Scientist: How can a small helical binder cover a surface that mixes greasy side chains, acids and exposed backbone? The target is a Uma2 family endonuclease from Verrucomicrobiota.

Target: MVTETLEKPLSYEEERGKPMPSENHAAIQINLGVEFARHREFRTYSELTLEFEGKTYTPDLSVYPRKALDLRHDQIRRTDPPLLVVEIFSPRQGYQDVMEKVDVYFRNGVKSCWIVSPPIHTITILGADGREEHHHSGVAKDPVTGLTADLEAVFS

Starting binder: NDEHEREIIESLRLQAKIALRNRKRRSEEEIEERMREIYRIFRPLLSPEFQAEMDRIYEAFLAELRQ

Folding the sequences together gives this model.
């Protein structure tokens, strides 16, 4: 017999300022994380909260140079920018929110942003210098970090 | 279904915004070519109602690109 739990925790949205991920969003997030994890010179985080300009942001994935974890001293947010962030487009989020976040990321020192658009099976890579690449198939390669992802693997 | 087609439309709005972001760094022809390819791929997948909306997005994109 399953009993309902009576509790009032902060919602996912209240804690992170973004909608609950869909099944497709969640699957694609881990698939892309697997692609990035093959590059051992980096560490890929899912759902790591960043603080920029007095506000918090939680990209779907963020990538830093690899350093050993300090399991005795944990942090719930970082103020130094990742090299790369990933935003997986959510139907509940709207396009204006995504581009506003991208602008914040670049002005605070992020070097690359991957925008994943599942409905159109596309990965768009934006650079802080204004360059952009669009991928609909094959292998996407980030020009700053060299990270790669096979779109077939990401969207399967 | 209507929800999936609506998600495609919102993805196209995002792509148009991205394309226009860099118009000072690229020729209008280069920017238009990218949007034309996306348009060509996805328009046939939509119902007539959403094809009309996609057409409006594309025309608005061209108008802004050429300002």
């Amino acid at each position: 017999m399953v009993t309902e739990t009576l509790e009032k925790p902060l919602s996912y949205e209240e804690e992170r300022g973004k909608p609950m991920p869909s099944e497709n969003h969640a699957a694609i997030q881990i698939n892309l994380g697997v692609e990035f994890a093959r590059h051992r010179e980096f560490r890929t985080y899912s759902e790591l909260t960043l603080e920029f300009e007095g506000k918090t942001y939680t990209p779907d994935l963020s990538v830093y140079p690899r350093k050993a974890l300090d399991l005795r001293h944990d942090q719930i947010r970082r103020t130094d920018p990742p090299l790369l962030v990933v935003e997986i487009f959510s139907p509940r989020q709207g396009y204006q929110d995504v581009m506003e976040k991208v602008d914040v990321y670049f002005r605070n020192g992020v070097k690359s942003c991957w925008i994943v658009s599942p409905p159109i099976h596309t990965i768009t890579i934006l650079g802080a210098d204004g360059r952009e690449e669009h991928h609909h198939s094959g292998v996407a390669k980030d020009p700053v970090t060299g990270l790669t992802a096979d779109l077939e693997a990401v969207f399967s | 279904n209507d929800e999936h087609e609506r998600e495609i439309i919102e993805s196209l709005r995002l792509q148009a915004k991205i394309a226009l972001r860099n118009r000072k760094r690229r020729s209008e022809e280069e920017i238009e070519e990218r949007m034309r390819e996306i348009y060509r791929i996805f328009r046939p997948l939509l119902s007539p109602e959403f094809q009309a909306e996609m057409d409006r997005i594309y025309e608005a994109f061209l108008a802004e690109l050429r300002q």

Colleague: It has to bury the grease without stranding polar groups. Each design is compared with the incumbent, the best so far, and only winning replacements carry forward. All structures and outcomes here are computed, with no experimental confirmation.

Scientist: Does the binder gain or lose affinity with Asn22Ser, Arg25Asn and Phe42Leu?

Colleague: Neither, by prediction. On the first helix, Ser22 gains a hydrogen bond to target Glu132, while position 25 switches its backbone bond from target Asp129 to Gly130. On the second, Leu42 still meets target Ile120.

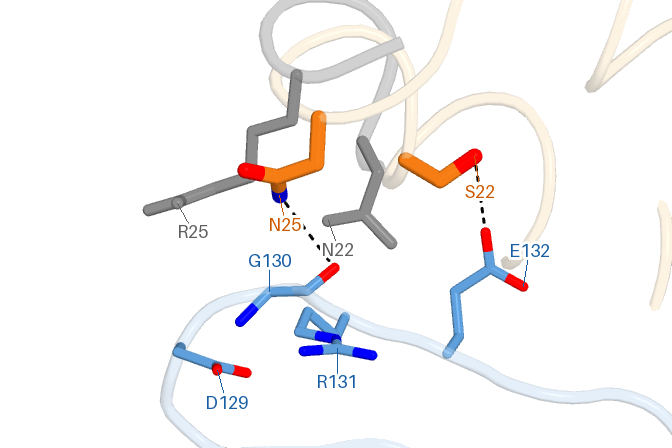
Arg25Asn and Asn22Ser near target Asp129, Gly130 and Glu132, with old side chains gray, new ones orange and target residues blue. In every panel, a dashed line is a polar contact in that particular model; the discussion ignores those that don't recur across predictions.

Scientist: Would Leu14Met, Asn22Lys and Phe42Arg be preferred?

Colleague: No, the incumbent is predicted to bind better. No reliable pose emerges. Disturbing Leu14's fit against target Phe89, Tyr95 and Met99 could hurt, as could putting charge beside Ile120.

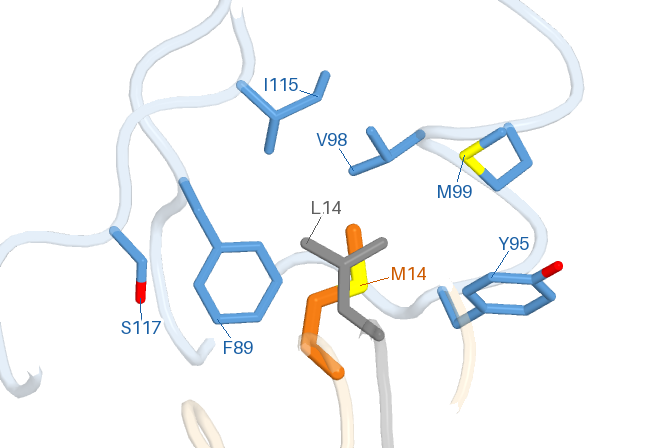
Leu14Met with target Phe89, Tyr95 and Met99.

Scientist: Does Arg21His make a better binder?

Colleague: Yes, a better one by prediction, and it becomes the incumbent. This first-helix position keeps touching target Met99 and trades its salt bridge with Asp103 for a hydrogen bond. A compact ring may fit better than flexible arginine.

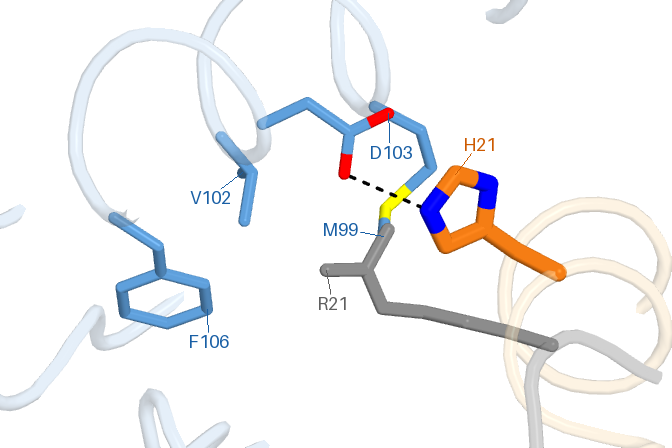
Arg21His with target Met99 and Asp103.

Scientist: Are Ser11Ile and Asn22Leu likely to reinforce the interaction?

Colleague: No, they are expected to undermine it badly. The placement becomes uncertain. In the incumbent, Ser11 touches target Ile120 and Asn22 hydrogen-bonds to Glu132. Leucine cannot make that bond, though either replacement could be responsible.

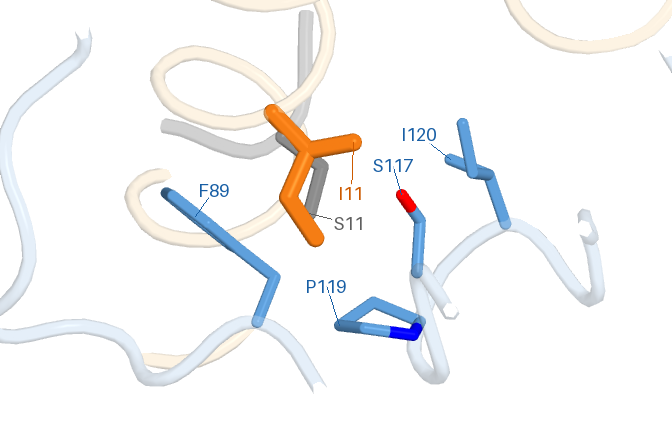
Ser11Ile with target Phe89, Pro119 and Ile120.

Scientist: Does Glu7Lys gain or lose affinity?

Colleague: It loses predicted affinity. Both side chains lie against target Pro91 and Pro119, so the contacts don't explain it. The reversed charge may matter.

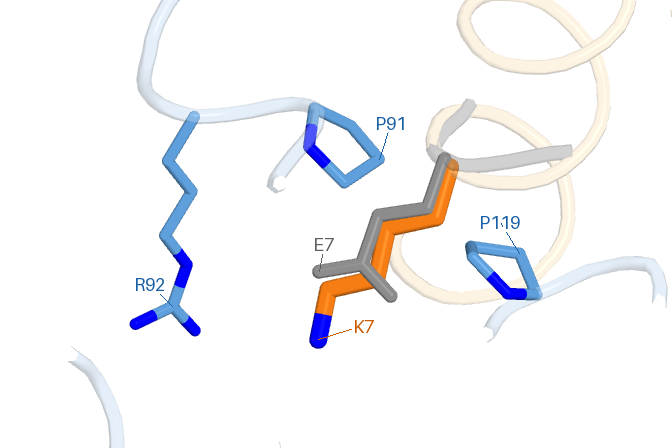
Glu7Lys with target Pro91 and Pro119.

Scientist: Would Phe42Leu alone be preferred?

Colleague: No, the incumbent is modelled to bind better. Leucine still reaches target Ile120 but may cover it less well than the ring. In the earlier tie, its companions or the different background may have masked that.

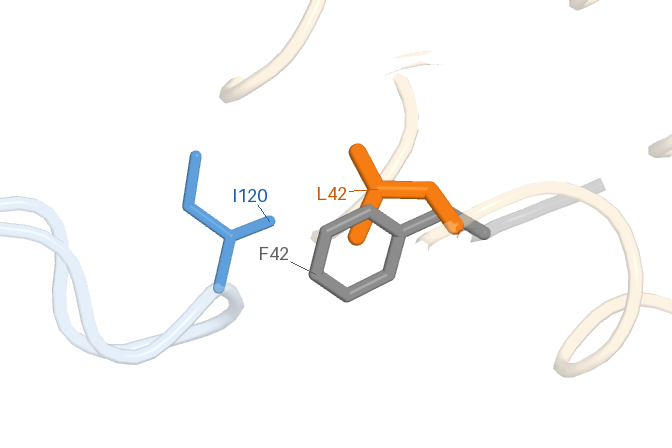
Phe42Leu with target Ile120.

Scientist: Is the His21Glu version a better binder?

Colleague: No, it is predicted to be much poorer, with no dependable pose. A hydrogen-bond donor to target Asp103 becomes another acid, which probably repels it.

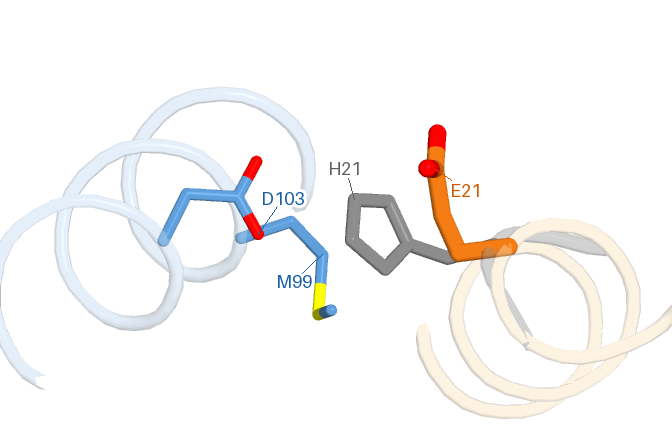
His21Glu with target Met99 and Asp103.

Scientist: Should Ser11Ile, Gln15Phe and Arg34Ile reinforce the interaction?

Colleague: No, the prediction is a severe weakening, without a settled pose. Ser11 and Gln15 flank target Ile120 in the incumbent, while Arg34, on the second helix, hydrogen-bonds to target His134. Three polar groups vanish together, so blame is unclear.

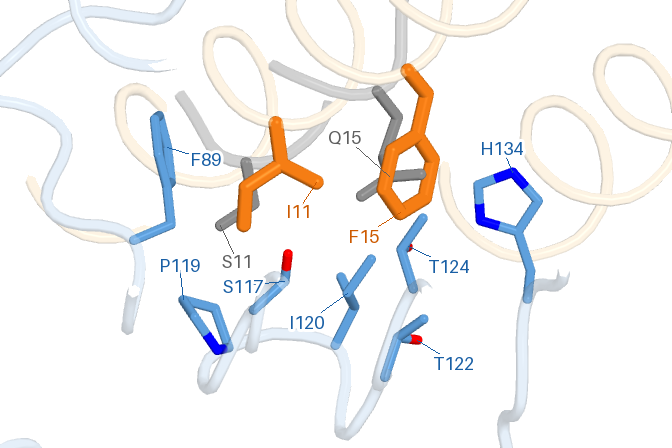
Gln15Phe and Ser11Ile with target Phe89, Ile120 and His134.

Scientist: Do Gln15Phe and Ile41Phe gain or lose affinity?

Colleague: They lose it, by prediction. Phe15 adds target His134 to its Ile120 contact, but Phe41, replacing a residue without a steady partner, only grazes the target. Binder Glu10, Arg13 and Lys17 lose contacts, suggesting the first helix shifts.

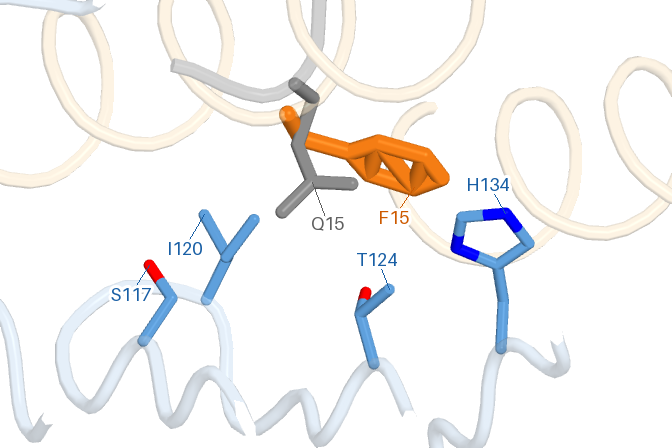
Gln15Phe with target Ile120 and His134.

Scientist: Would Ser11Ile with His21Tyr be preferred?

Colleague: No, the incumbent should bind better, as modelled. Yet Ile11 extends from target Ile120 to Phe89 and Pro119, and Tyr21 keeps the Asp103 bond while reaching Phe106. These contacts don't account for the loss.

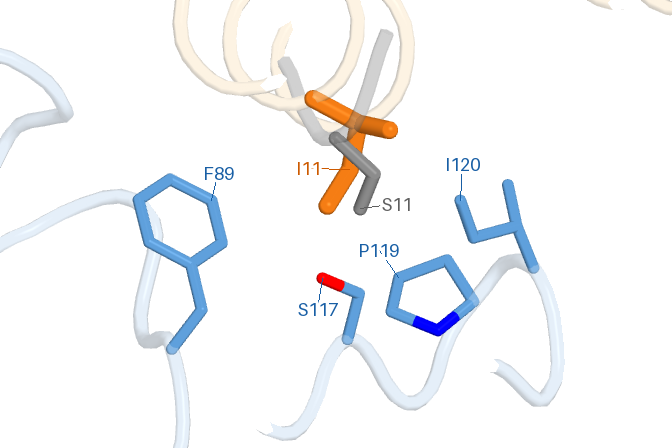
Ser11Ile with target Phe89, Pro119 and Ile120.

Scientist: Do Ser11Asp, Lys17Ala and Arg34Ile make a better binder?

Colleague: No, a far poorer one by prediction. No trustworthy pose remains. Asp11 would bring charge beside greasy target Ile120, Ala17 shortens a side chain lying on Tyr95 and Met99, and Ile34 cannot supply arginine's bond to His134.

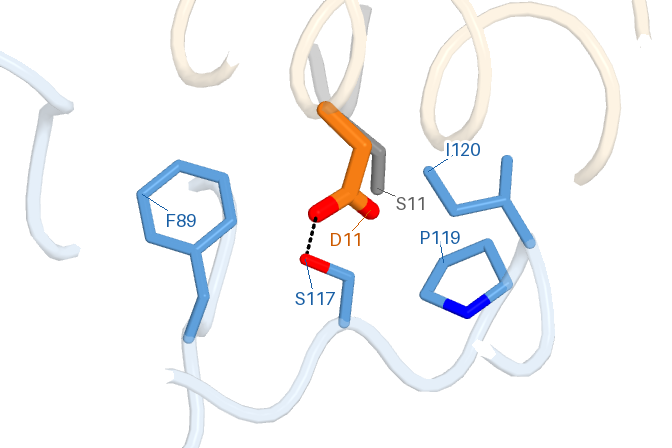
Ser11Asp with target Phe89, Pro119 and Ile120.

Scientist: Are Arg13Leu and Ile18Arg likely to reinforce the interaction?

Colleague: No, they are expected to weaken it greatly, and the pose is unresolved. Arg13 rests on target Tyr95, and Ile18 nestles among Met99, Ile115 and Thr124. Burying arginine there is a plausible cause, though it isn't isolated.

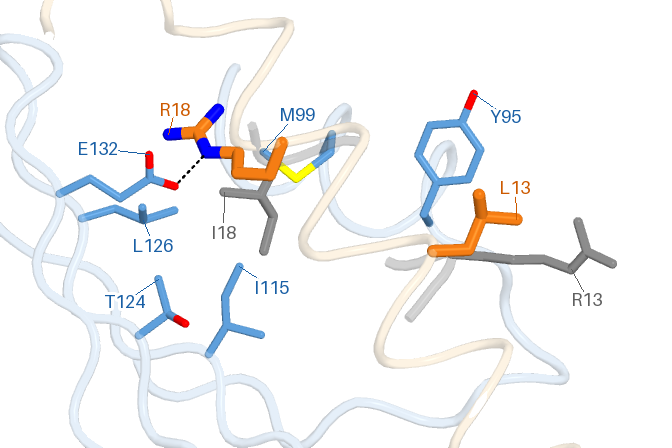
Ile18Arg and Arg13Leu with target Tyr95, Met99, Ile115 and Thr124.

Scientist: Does Asn22Arg gain or lose affinity?

Colleague: It loses a great deal of predicted affinity. Asparagine's hydrogen bond to target Glu132 becomes a salt bridge, with added backbone bonds to Gly127, Gly130 and Arg131. But binder Glu10 and Lys17 lose touch with Phe89 and Met99, so accommodating arginine may displace the helix.

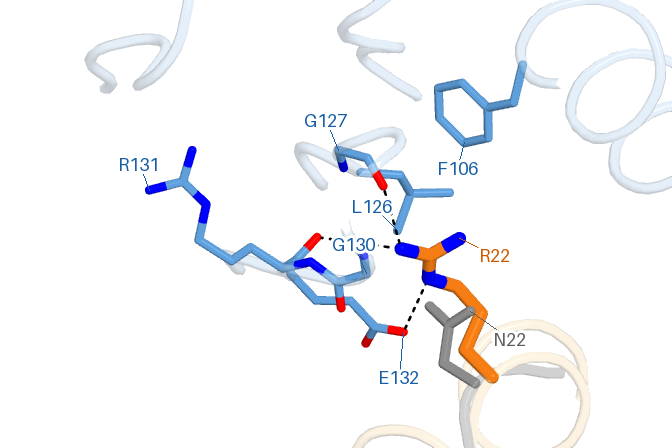
Asn22Arg with target Gly127, Gly130, Arg131 and Glu132.

Scientist: Would Ser11Asp and Arg34Ile be preferred with Lys17 left in place?

Colleague: No, the incumbent is predicted to bind far better. Again no pose is convincing, so the earlier collapse doesn't require Ala17. Charge near target Ile120 and the missing His134 bond both remain suspects.

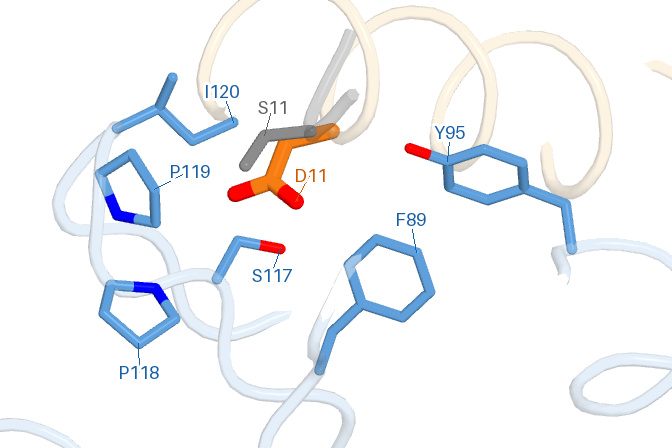
Ser11Asp with target Phe89, Pro119 and Ile120.

Scientist: Do His21Tyr and Ile38Gln make a better binder?

Colleague: Yes, the modelled binding is better, and both join the incumbent. Tyr21 keeps the target Met99 contact and Asp103 bond, and now also leans against Asp103. On the second helix, Gln38 brushes target Ile120 and His136, where isoleucine had no steady contact. Neither earns the credit alone.

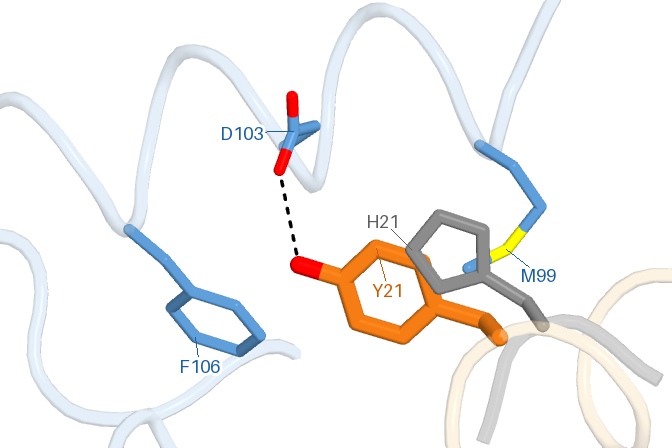
His21Tyr with target Met99, Asp103 and Phe106.

Scientist: Should Ile8Val and Ile41Phe reinforce the interaction?

Colleague: No, it is expected to stay about the same, so the incumbent stands. Val8 settles against target Pro119, which isoleucine only skims, and neither residue at 41 holds a steady contact.

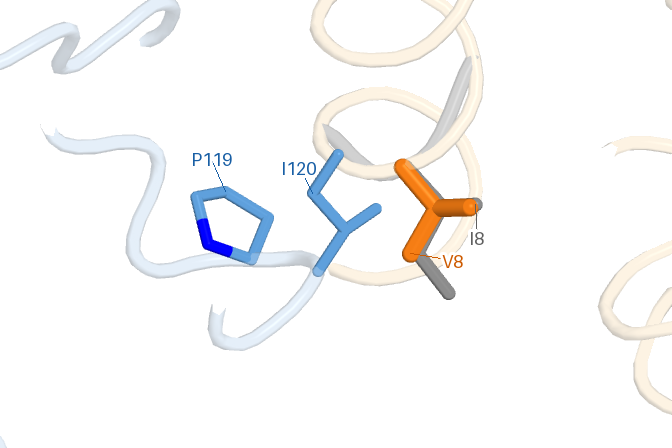
Ile8Val with target Pro119 and Ile120.

Scientist: Do Arg25Lys and Arg34Ile gain or lose affinity?

Colleague: They lose predicted affinity. Lys25 still touches target Gly130 but drops the backbone bond to Asp129, and Ile34 gives up the His134 bond, retaining only glancing contact. Either loss could matter.

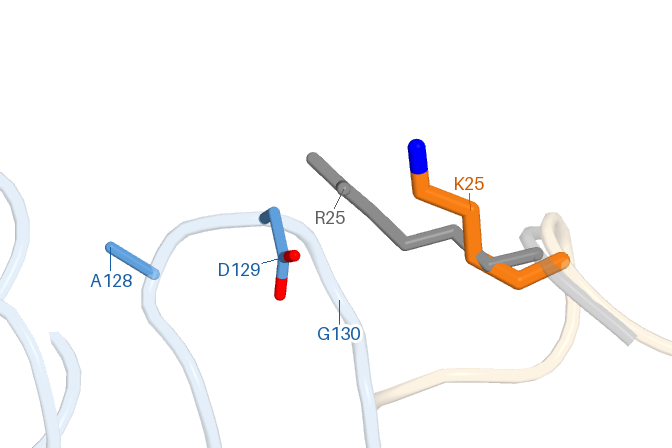
Arg25Lys with target Ala128, Asp129 and Gly130.

Scientist: Would Ser11Ile, Gln15Phe and Lys17Ala be preferred?

Colleague: Yes, this design is predicted to bind better and becomes the incumbent. Ile11 spreads from target Ile120 to Phe89, Ser117 and Pro119. Phe15 lies against His134, giving up glutamine's bond to it and its Ile120 contact. Ala17 meets Tyr95 and Met99, where lysine only grazes Met99. Each also appears in a losing design, so context seems decisive.

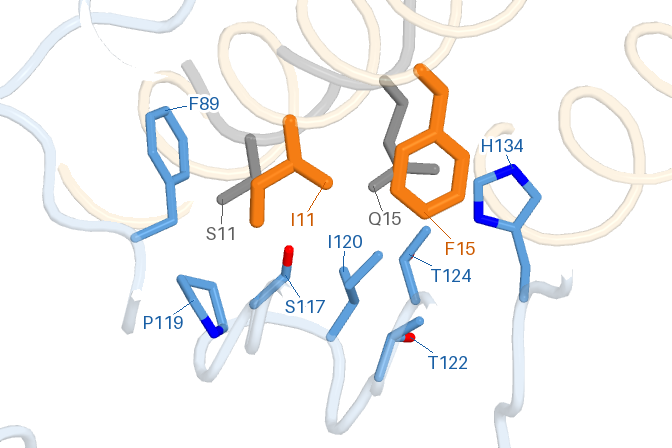
Gln15Phe and Ser11Ile with target Phe89, Pro119, Ile120 and His134.

Scientist: Which design is best overall?

Colleague: That one, with a confidently modelled interface and far better predicted binding than the start. It carries Ser11Ile, Gln15Phe, Lys17Ala, Arg21Tyr and Ile38Gln.

Final binder: NDEHEREIIEILRLFAAIALYNRKRRSEEEIEERMREQYRIFRPLLSPEFQAEMDRIYEAFLAELRQ

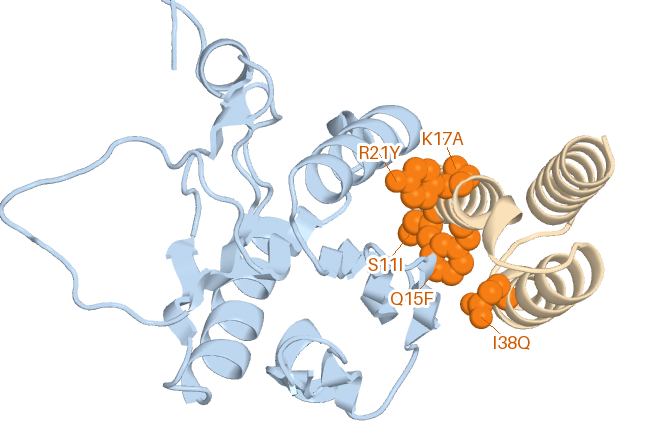
The final complex, with the target pale blue, the binder pale orange and side chains that differ from the start as orange spheres.

Scientist: What does this target want from a binder?

Colleague: The predictions favor a nonpolar stripe along the binder's first helix: Ile11, Leu14, Ala17 and Ile18 over target Phe89, Tyr95, Met99 and Ile120, with Phe15 against His134. Ile11, Phe15 and Ala17 are supported only as a set. Binder position 21 suits a ring that can hydrogen-bond to target Asp103, and 22 a small polar residue facing Glu132. Binder Arg25 and Arg26 supply bonds to the target backbone around Asp129 and Gly130. On the second helix, the predictions favor keeping Arg34, Gln38 and Phe42.

They disfavor an acid at binder position 21, arginine at 22, lysine at 7 and leucine at 42. Charge at 11 or 18 and isoleucine at 34 also look risky, though these appear only in combinations. Extra contacts alone don't ensure better predicted binding.